The binder, an antibody Fv, covered a largely helical surface of a DUF1330 domain-containing protein, where charged side chains lay among aromatic and proline residues. All structures and changes in binding came from computation, not experiment.

Target: MAKGYWIAQVDVRDSERYKDYVSTAKPAFERFGANFLARGGSVTELEGTARARNVVIEFPSVQHAIDCYNSPEYQAAAKIRQEVADAEMMIVEGI

Starting design: VH: QVQLQESGPGLVAPSQSLSITCTVSGFPLADAIINWVRQPPGKGLEWLGMIFVGGGTTYNSALKSRLSISKDNSKSQVFLKMNSLHTDDTARYYCAREESLALDYWGQGTTVTVSS VL: DIVLTQSPASLSASVGETVTITCRASGNIGNYLAWYQQKQGKSPQLLVYYASKLADGVPSRFSGSGSGTQYSLKINSLQPDDFGSYYCQHSFLGSTFGGGTKLEIK

Predicted complex (target, then binder):
Amino acid sequence: MAKGYWIAQVDVRDSERYKDYVSTAKPAFERFGANFLARGGSVTELEGTARARNVVIEFPSVQHAIDCYNSPEYQAAAKIRQEVADAEMMIVEGI
Amino acid sequence: QVQLQESGPGLVAPSQSLSITCTVSGFPLADAIINWVRQPPGKGLEWLGMIFVGGGTTYNSALKSRLSISKDNSKSQVFLKMNSLHTDDTARYYCAREESLALDYWGQGTTVTVSS
Amino acid sequence: DIVLTQSPASLSASVGETVTITCRASGNIGNYLAWYQQKQGKSPQLLVYYASKLADGVPSRFSGSGSGTQYSLKINSLQPDDFGSYYCQHSFLGSTFGGGTKLEIK
């Protein structure tokens, strides 16, 4: 079964409150089998302007990633993130 | 084909512990979320708890102090343990797979009778 | 903890009738609501998830609806195979089942 990849590009406005998002989201990521492949590491810009924080999460399938995002535990965390950060987020099917 | 099968002790004395094994096939347990549900004779369904893909757990708050769920991905087995049994723990015990935040496949269930 | 109250607890109906079973939540559960059918002596089977989406292989005469705290399962044109017990379940920050509705042939 093809993996699902959650890709997030984030600029954090309030780093202290962003920690509240991270802790609140953790149970949802654990429930649905998130495996972080990149998490706020150093960025080398090749073309265009990259956001400062970049996250790549591997899930067992696209459906696992979708279920994680739609879960009530993650949605509670998402409300915090939306107040304190600007993000572009997507789920991509692997090969 | 997706299958779940519960195996338990049948008859257990009060105050002892219950151990039930759920064996799964047709999907990798390592990628699955598994729930436990019981049904006393002639009564409704009662959710007991679940185990996450990553191995974390949550439990029915009324039973949490007596429940433990664990798994062995290499054996495709999920384990339910319940301590300090009472006669009202007599029930049919089910394991079920979670998909799309609902329980899409259920085992046949195994009956456990708690009696002296 | 969120409590689900199903009504009615039991219901008699004839083949060909339309019935509605309700599930009321003690707090908003955000459409995290599923419906199950259980025939006598069998394991439960999923009918509806996310309040209104039919599970694979479920006939279109079954439908789920609702939002917030009020949810319903409707069965149009009852068939002999539809008699049994029905349960709602929420999956909003933990889980509980409703008390069940027994649907019997009249």

Numbering is sequential along each chain. Binder positions are marked VH or VL, and unmarked residues are the target's. Initially, VH covered Glu30 to Gly33, Pro60, His64 and Asp67, while VL covered Asn70 to Glu73. Each round was compared with the baseline, the best design up to that point.

## Round 1: VH 53, VH 99 and VL 93

Changing VH valine 53 to asparagine, VH glutamate 99 to aspartate and VL leucine 93 to phenylalanine made predicted binding much weaker. No reliable pose emerged. VH Val53 had lain against Arg31, Phe32 and Gly33, a patch that may suit a polar amide poorly, but no replacement was isolated.

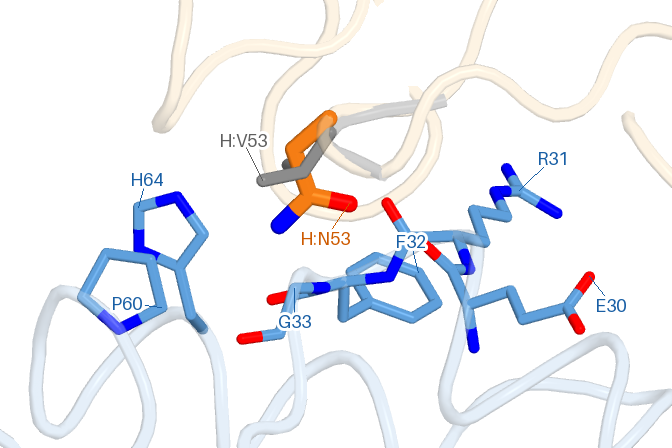
VH valine 53 to asparagine, overlaid on the earlier pose near Arg31 and Phe32, with the old side chain gray, the new orange and target residues blue. In every panel, a dashed line is a polar contact in that particular model; the text counts only contacts that most of the models share.

## Round 2: VL 32

With VL tyrosine 32 to glutamate, predicted binding was far weaker. The tyrosine had covered Asn70, Ser71 and Pro72 and hydrogen-bonded to the Asn70 backbone. The variant's pose was uncertain, but a carboxylate probably could not replace that flat surface.

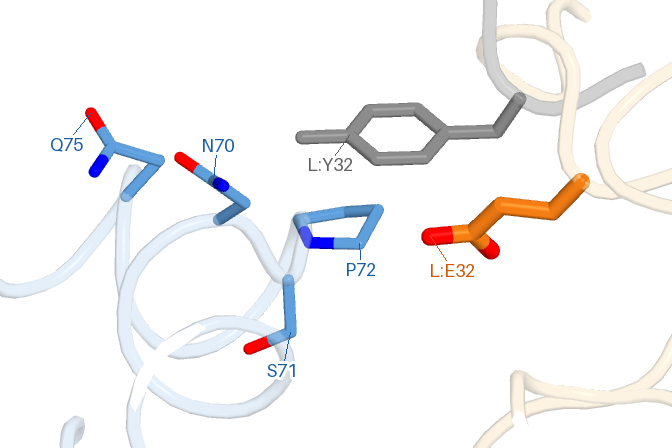
VL tyrosine 32 to glutamate, with Asn70, Ser71 and Pro72.

## Round 3: VH 31, 33 and 52

VH aspartate 31 to isoleucine, VH isoleucine 33 to tyrosine and VH phenylalanine 52 to arginine together weakened predicted binding greatly. The complex could not be modelled confidently. VH positions 33 and 52 both bordered Arg31, so crowding and charge repulsion were plausible causes.

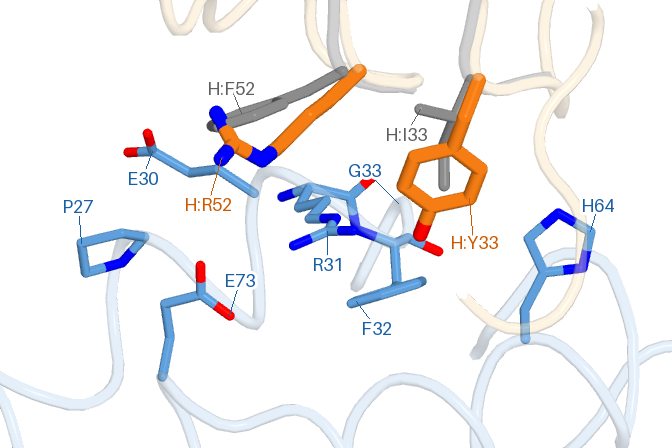
VH isoleucine 33 to tyrosine and phenylalanine 52 to arginine, overlaid on the earlier pose near Glu30, Arg31 and Phe32.

## Round 4: VH 52, VH 56 and VL 93

Predicted binding was stronger after VH phenylalanine 52 to threonine, VH glycine 56 to threonine and VL leucine 93 to phenylalanine. VH Thr52 kept Arg31 contact but left Glu30, which VH Thr56 now grazed, and VH Leu101 lost Phe32. VL Phe93 met Pro72 and Glu73 as leucine had, perhaps with a broader face. All three entered the baseline, their contributions unresolved.

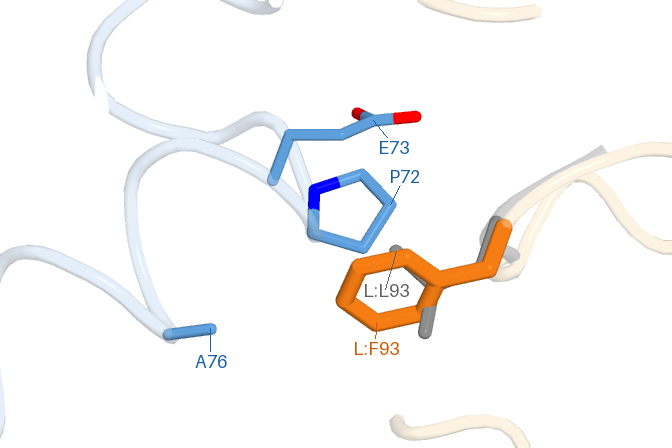
VL leucine 93 to phenylalanine, with Pro72, Glu73 and Ala76.

## Round 5: VH 31

VH aspartate 31 to glutamine left predicted binding much weaker. Pro60 contact and the backbone hydrogen bond to His64 persisted, although VH Ile33 lost Arg31. The lost negative charge may have mattered, but the contacts explained little.

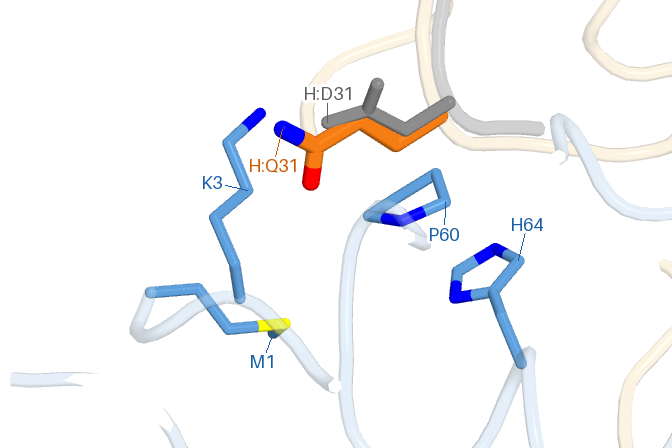
VH aspartate 31 to glutamine, with Lys3, Pro60 and His64.

## Round 6: VH 98

Replacing VH glutamate 98 with aspartate sharply weakened predicted binding. Both acids formed a salt bridge with Arg31, so the contacts offered no explanation. The shorter side chain possibly reached it with poorer geometry.

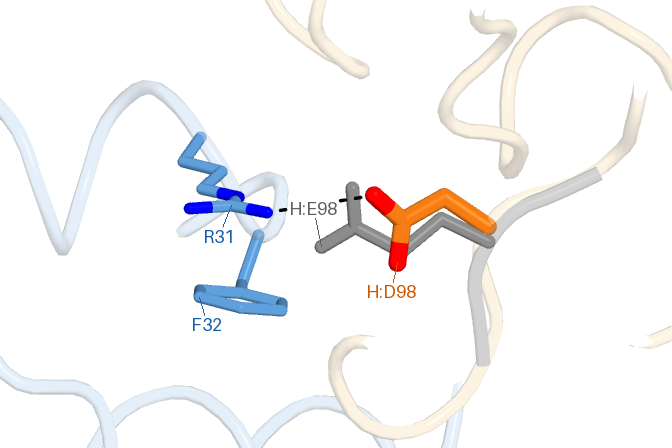
VH glutamate 98 to aspartate, with Arg31 and Phe32.

## Round 7: VL 50

VL tyrosine 50 to phenylalanine left predicted binding essentially unchanged. Marginal contacts with Asp67 and Asn70 disappeared, as did VL Tyr32 packing against Asn70. The hydroxyl seemed to contribute little, and the baseline stood.

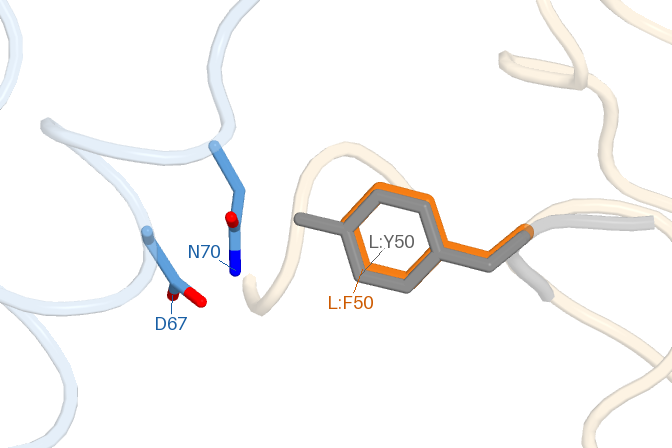
VL tyrosine 50 to phenylalanine, with Asp67 and Asn70.

## Round 8: VH 52, 56 and 99

Combining VH threonine 52 to leucine, VH threonine 56 to asparagine and VH glutamate 99 to tyrosine gave far weaker predicted binding. The threonines had touched Arg31 and, lightly, Glu30. Removing the acid near Asp67 might have eased repulsion, but without a dependable pose the effects could not be separated.

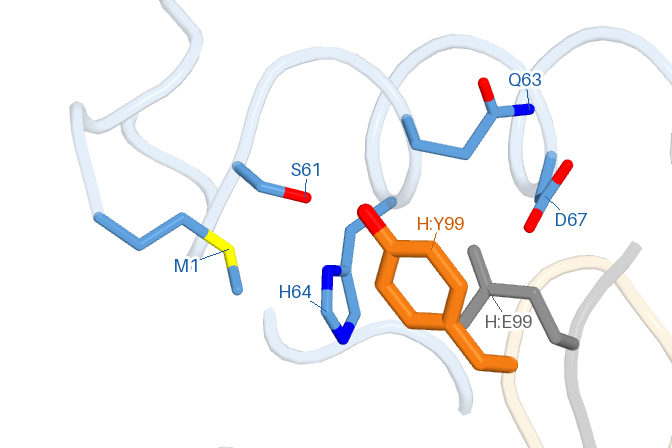
VH glutamate 99 to tyrosine, with Gln63, His64 and Asp67.

## Round 9: VH 101, VL 32 and VL 91

Predicted binding became much weaker with VH leucine 101 to phenylalanine, VL tyrosine 32 to proline and VL serine 91 to glycine. The original residues had all met the Asn70 to Pro72 stretch, and no convincing pose remained. Proline and glycine may have disturbed the loops while an aromatic contact was lost.

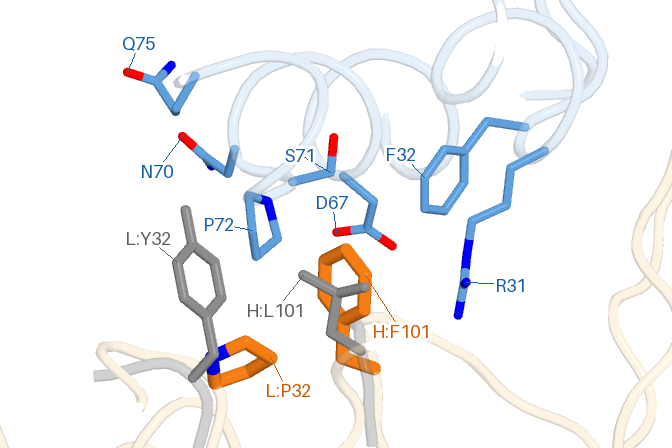
VH leucine 101 to phenylalanine and VL tyrosine 32 to proline, with Phe32, Ser71 and Pro72.

## Round 10: VH 58, VL 30 and VL 32

VH threonine 58 to glutamate, VL glycine 30 to glutamate and VL tyrosine 32 to tryptophan strengthened predicted binding. VH Glu58 added a salt bridge with Arg31, despite nearing Glu73, while VL Glu30 made no lasting contact. VL Trp32 rested on Asn70 and Pro72, giving up tyrosine's hydrogen bond and Ser71 contact. Elsewhere, VH Thr56 settled against Glu30. The salt bridge or larger ring may have helped, and all three replacements were carried forward.

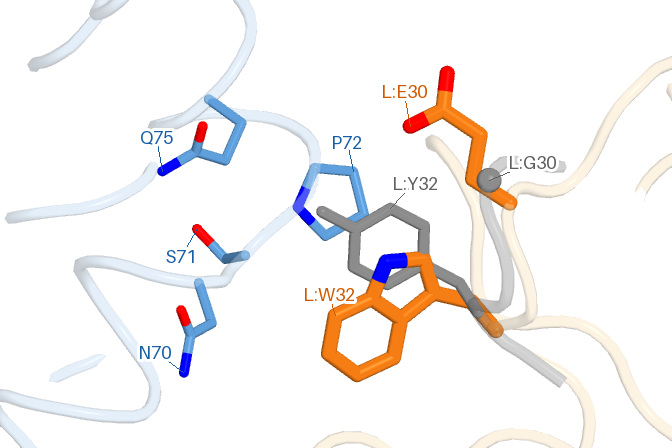
VL tyrosine 32 to tryptophan and glycine 30 to glutamate, with Asn70, Ser71 and Pro72.

## Round 11: VL 92

After VL phenylalanine 92 to serine, predicted binding was far weaker. The serine still touched Pro72, and both its backbone and VL Ser91 gained hydrogen bonds to Arg31, but VL Phe93 lost Pro72. New polar contacts apparently could not offset reduced aromatic cover of the proline.

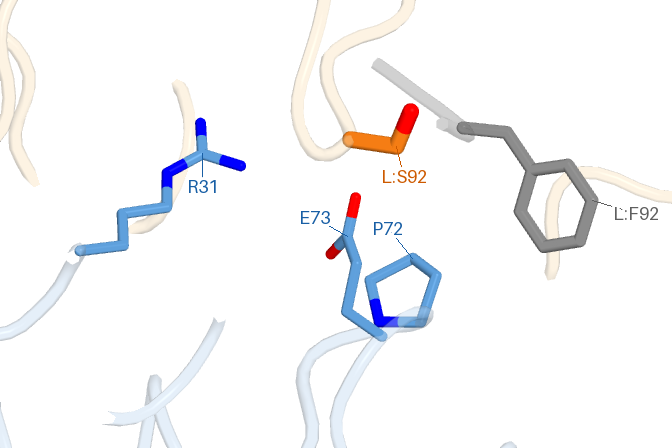
VL phenylalanine 92 to serine, with Arg31, Pro72 and Glu73.

## Round 12: VH 31, VH 50 and VL 91

The set of VH aspartate 31 to arginine, VH methionine 50 to aspartate and VL serine 91 to methionine produced much weaker predicted binding. VH Arg31 kept the earlier contacts but brought positive charge near Lys3, a possible penalty. VH Asp50 exchanged packing against the target's Arg31 for a salt bridge, VL Met91 only brushed Pro72, and VH Thr56 lost Glu30.

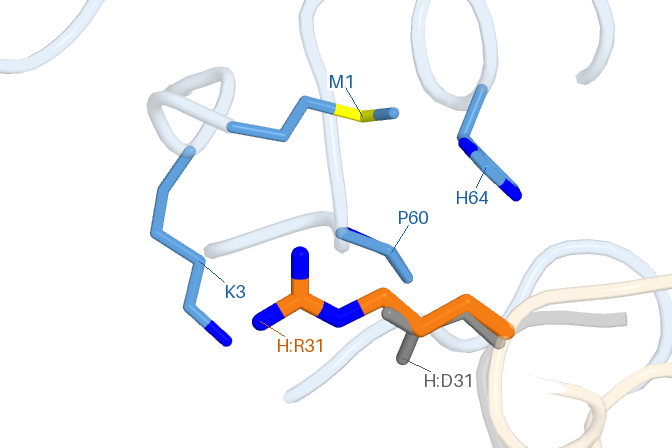
VH aspartate 31 to arginine, with Lys3, Pro60 and His64.

## Round 13: VH 54

Changing VH glycine 54 to lysine made predicted binding stronger. The backbone hydrogen bond with Glu30 survived, while lysine added packing against Glu30, Gly33 and Ala34 and a hydrogen bond to the Ala34 backbone. VH Leu101 also regained Phe32. The long side chain probably exploited surface that glycine could not reach, and it joined the baseline.

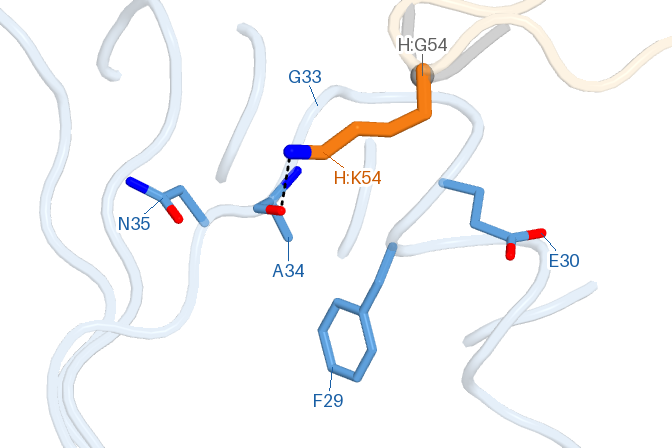
VH glycine 54 to lysine, with Glu30, Gly33 and Ala34.

## Round 14: VH 101

Predicted binding was weaker with VH leucine 101 to lysine. Leucine had leaned on Phe32, whereas lysine touched Pro72 and paired with Glu73 but lay near Arg31. VH Ser100 also lost its hydrogen bonds to Asp67. These costs seemingly outweighed the new salt bridge.

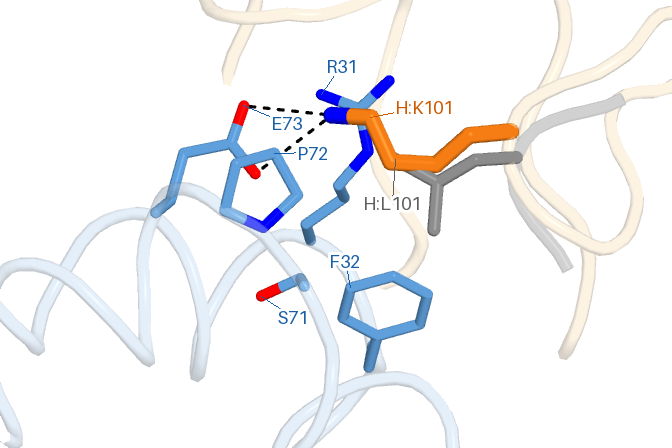
VH leucine 101 to lysine, with Arg31, Phe32 and Glu73.

## Round 15: VH 100, VL 91 and VL 92

VH serine 100 to lysine, VL serine 91 to asparagine and VL phenylalanine 92 to leucine weakened predicted binding substantially. VH Lys100 lay against Gln63, forfeiting serine's hydrogen bonds to Asp67, and VH Leu101 shifted from Phe32 to Pro72. VL Asn91 hydrogen-bonded to Arg31, and VL Leu92 still met Pro72. Losing the Asp67 anchor or the aromatic ring could have been responsible.

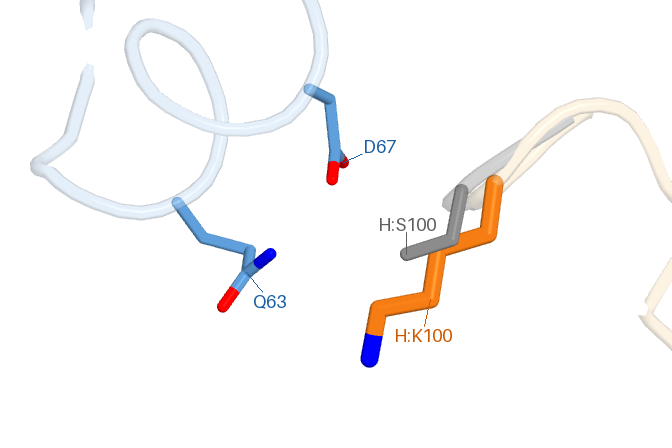
VH serine 100 to lysine, with Gln63 and Asp67.

## Round 16: VH 56, VL 32 and VL 93

With VH threonine 56 to aspartate, VL tryptophan 32 to tyrosine and VL phenylalanine 93 to glycine, predicted binding was much weaker. VH Asp56 placed negative charge beside Glu30, and VH Lys54 lost its backbone bond there. VL Tyr32 recovered its earlier contacts, but VL Gly93 left Glu73 and scarcely reached Pro72. Repulsion and lost packing were both plausible causes.

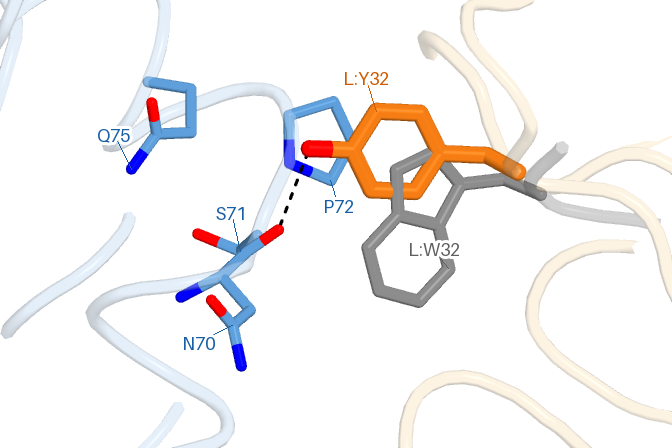
VL tryptophan 32 to tyrosine, with Asn70, Ser71 and Pro72.

## Interface requirements

The best design came from round 13, with far stronger predicted binding than the start. It carried VH Thr52, Lys54, Thr56 and Glu58 and VL Glu30, Trp32 and Phe93. Its confidently modelled interface no longer showed the VH Glu58 salt bridge.

Final design: VH: QVQLQESGPGLVAPSQSLSITCTVSGFPLADAIINWVRQPPGKGLEWLGMITVKGTTEYNSALKSRLSISKDNSKSQVFLKMNSLHTDDTARYYCAREESLALDYWGQGTTVTVSS VL: DIVLTQSPASLSASVGETVTITCRASGNIENWLAWYQQKQGKSPQLLVYYASKLADGVPSRFSGSGSGTQYSLKINSLQPDDFGSYYCQHSFFGSTFGGGTKLEIK

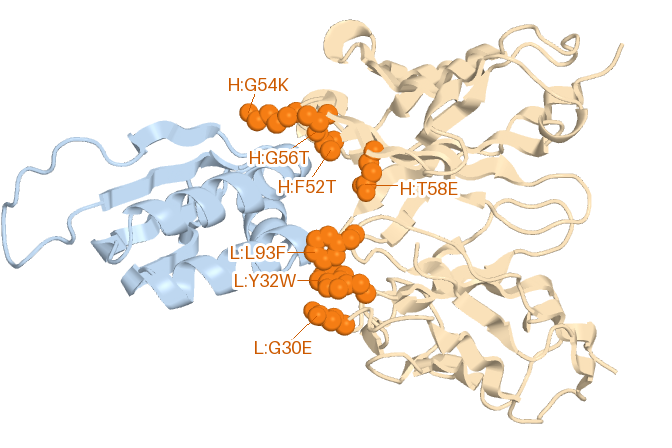
The final complex, with the target pale blue, the binder pale orange and side chains differing from the start as orange spheres.

The predictions favored surrounding Arg31 with packing from VH Ile33, Met50, Thr52 and Val53 and a full-length glutamate at VH 98. They favored lysine at VH 54 reaching Ala34, aspartate at VH 31 beside Pro60 and His64, and leucine at VH 101 against Phe32. Aromatic rings at VL 32, 92 and 93 suited Pro72, and a small hydrogen-bonding serine at VH 100 suited Asp67, although the evidence for VL 93 and VH 100 came from combined replacements.

The predictions disfavored stripping aromatic cover from Pro72, shortening the acid at VH 98 and, more tentatively, placing like charges beside Lys3, Glu30 or Arg31. An added hydrogen bond or salt bridge did not by itself ensure stronger predicted binding.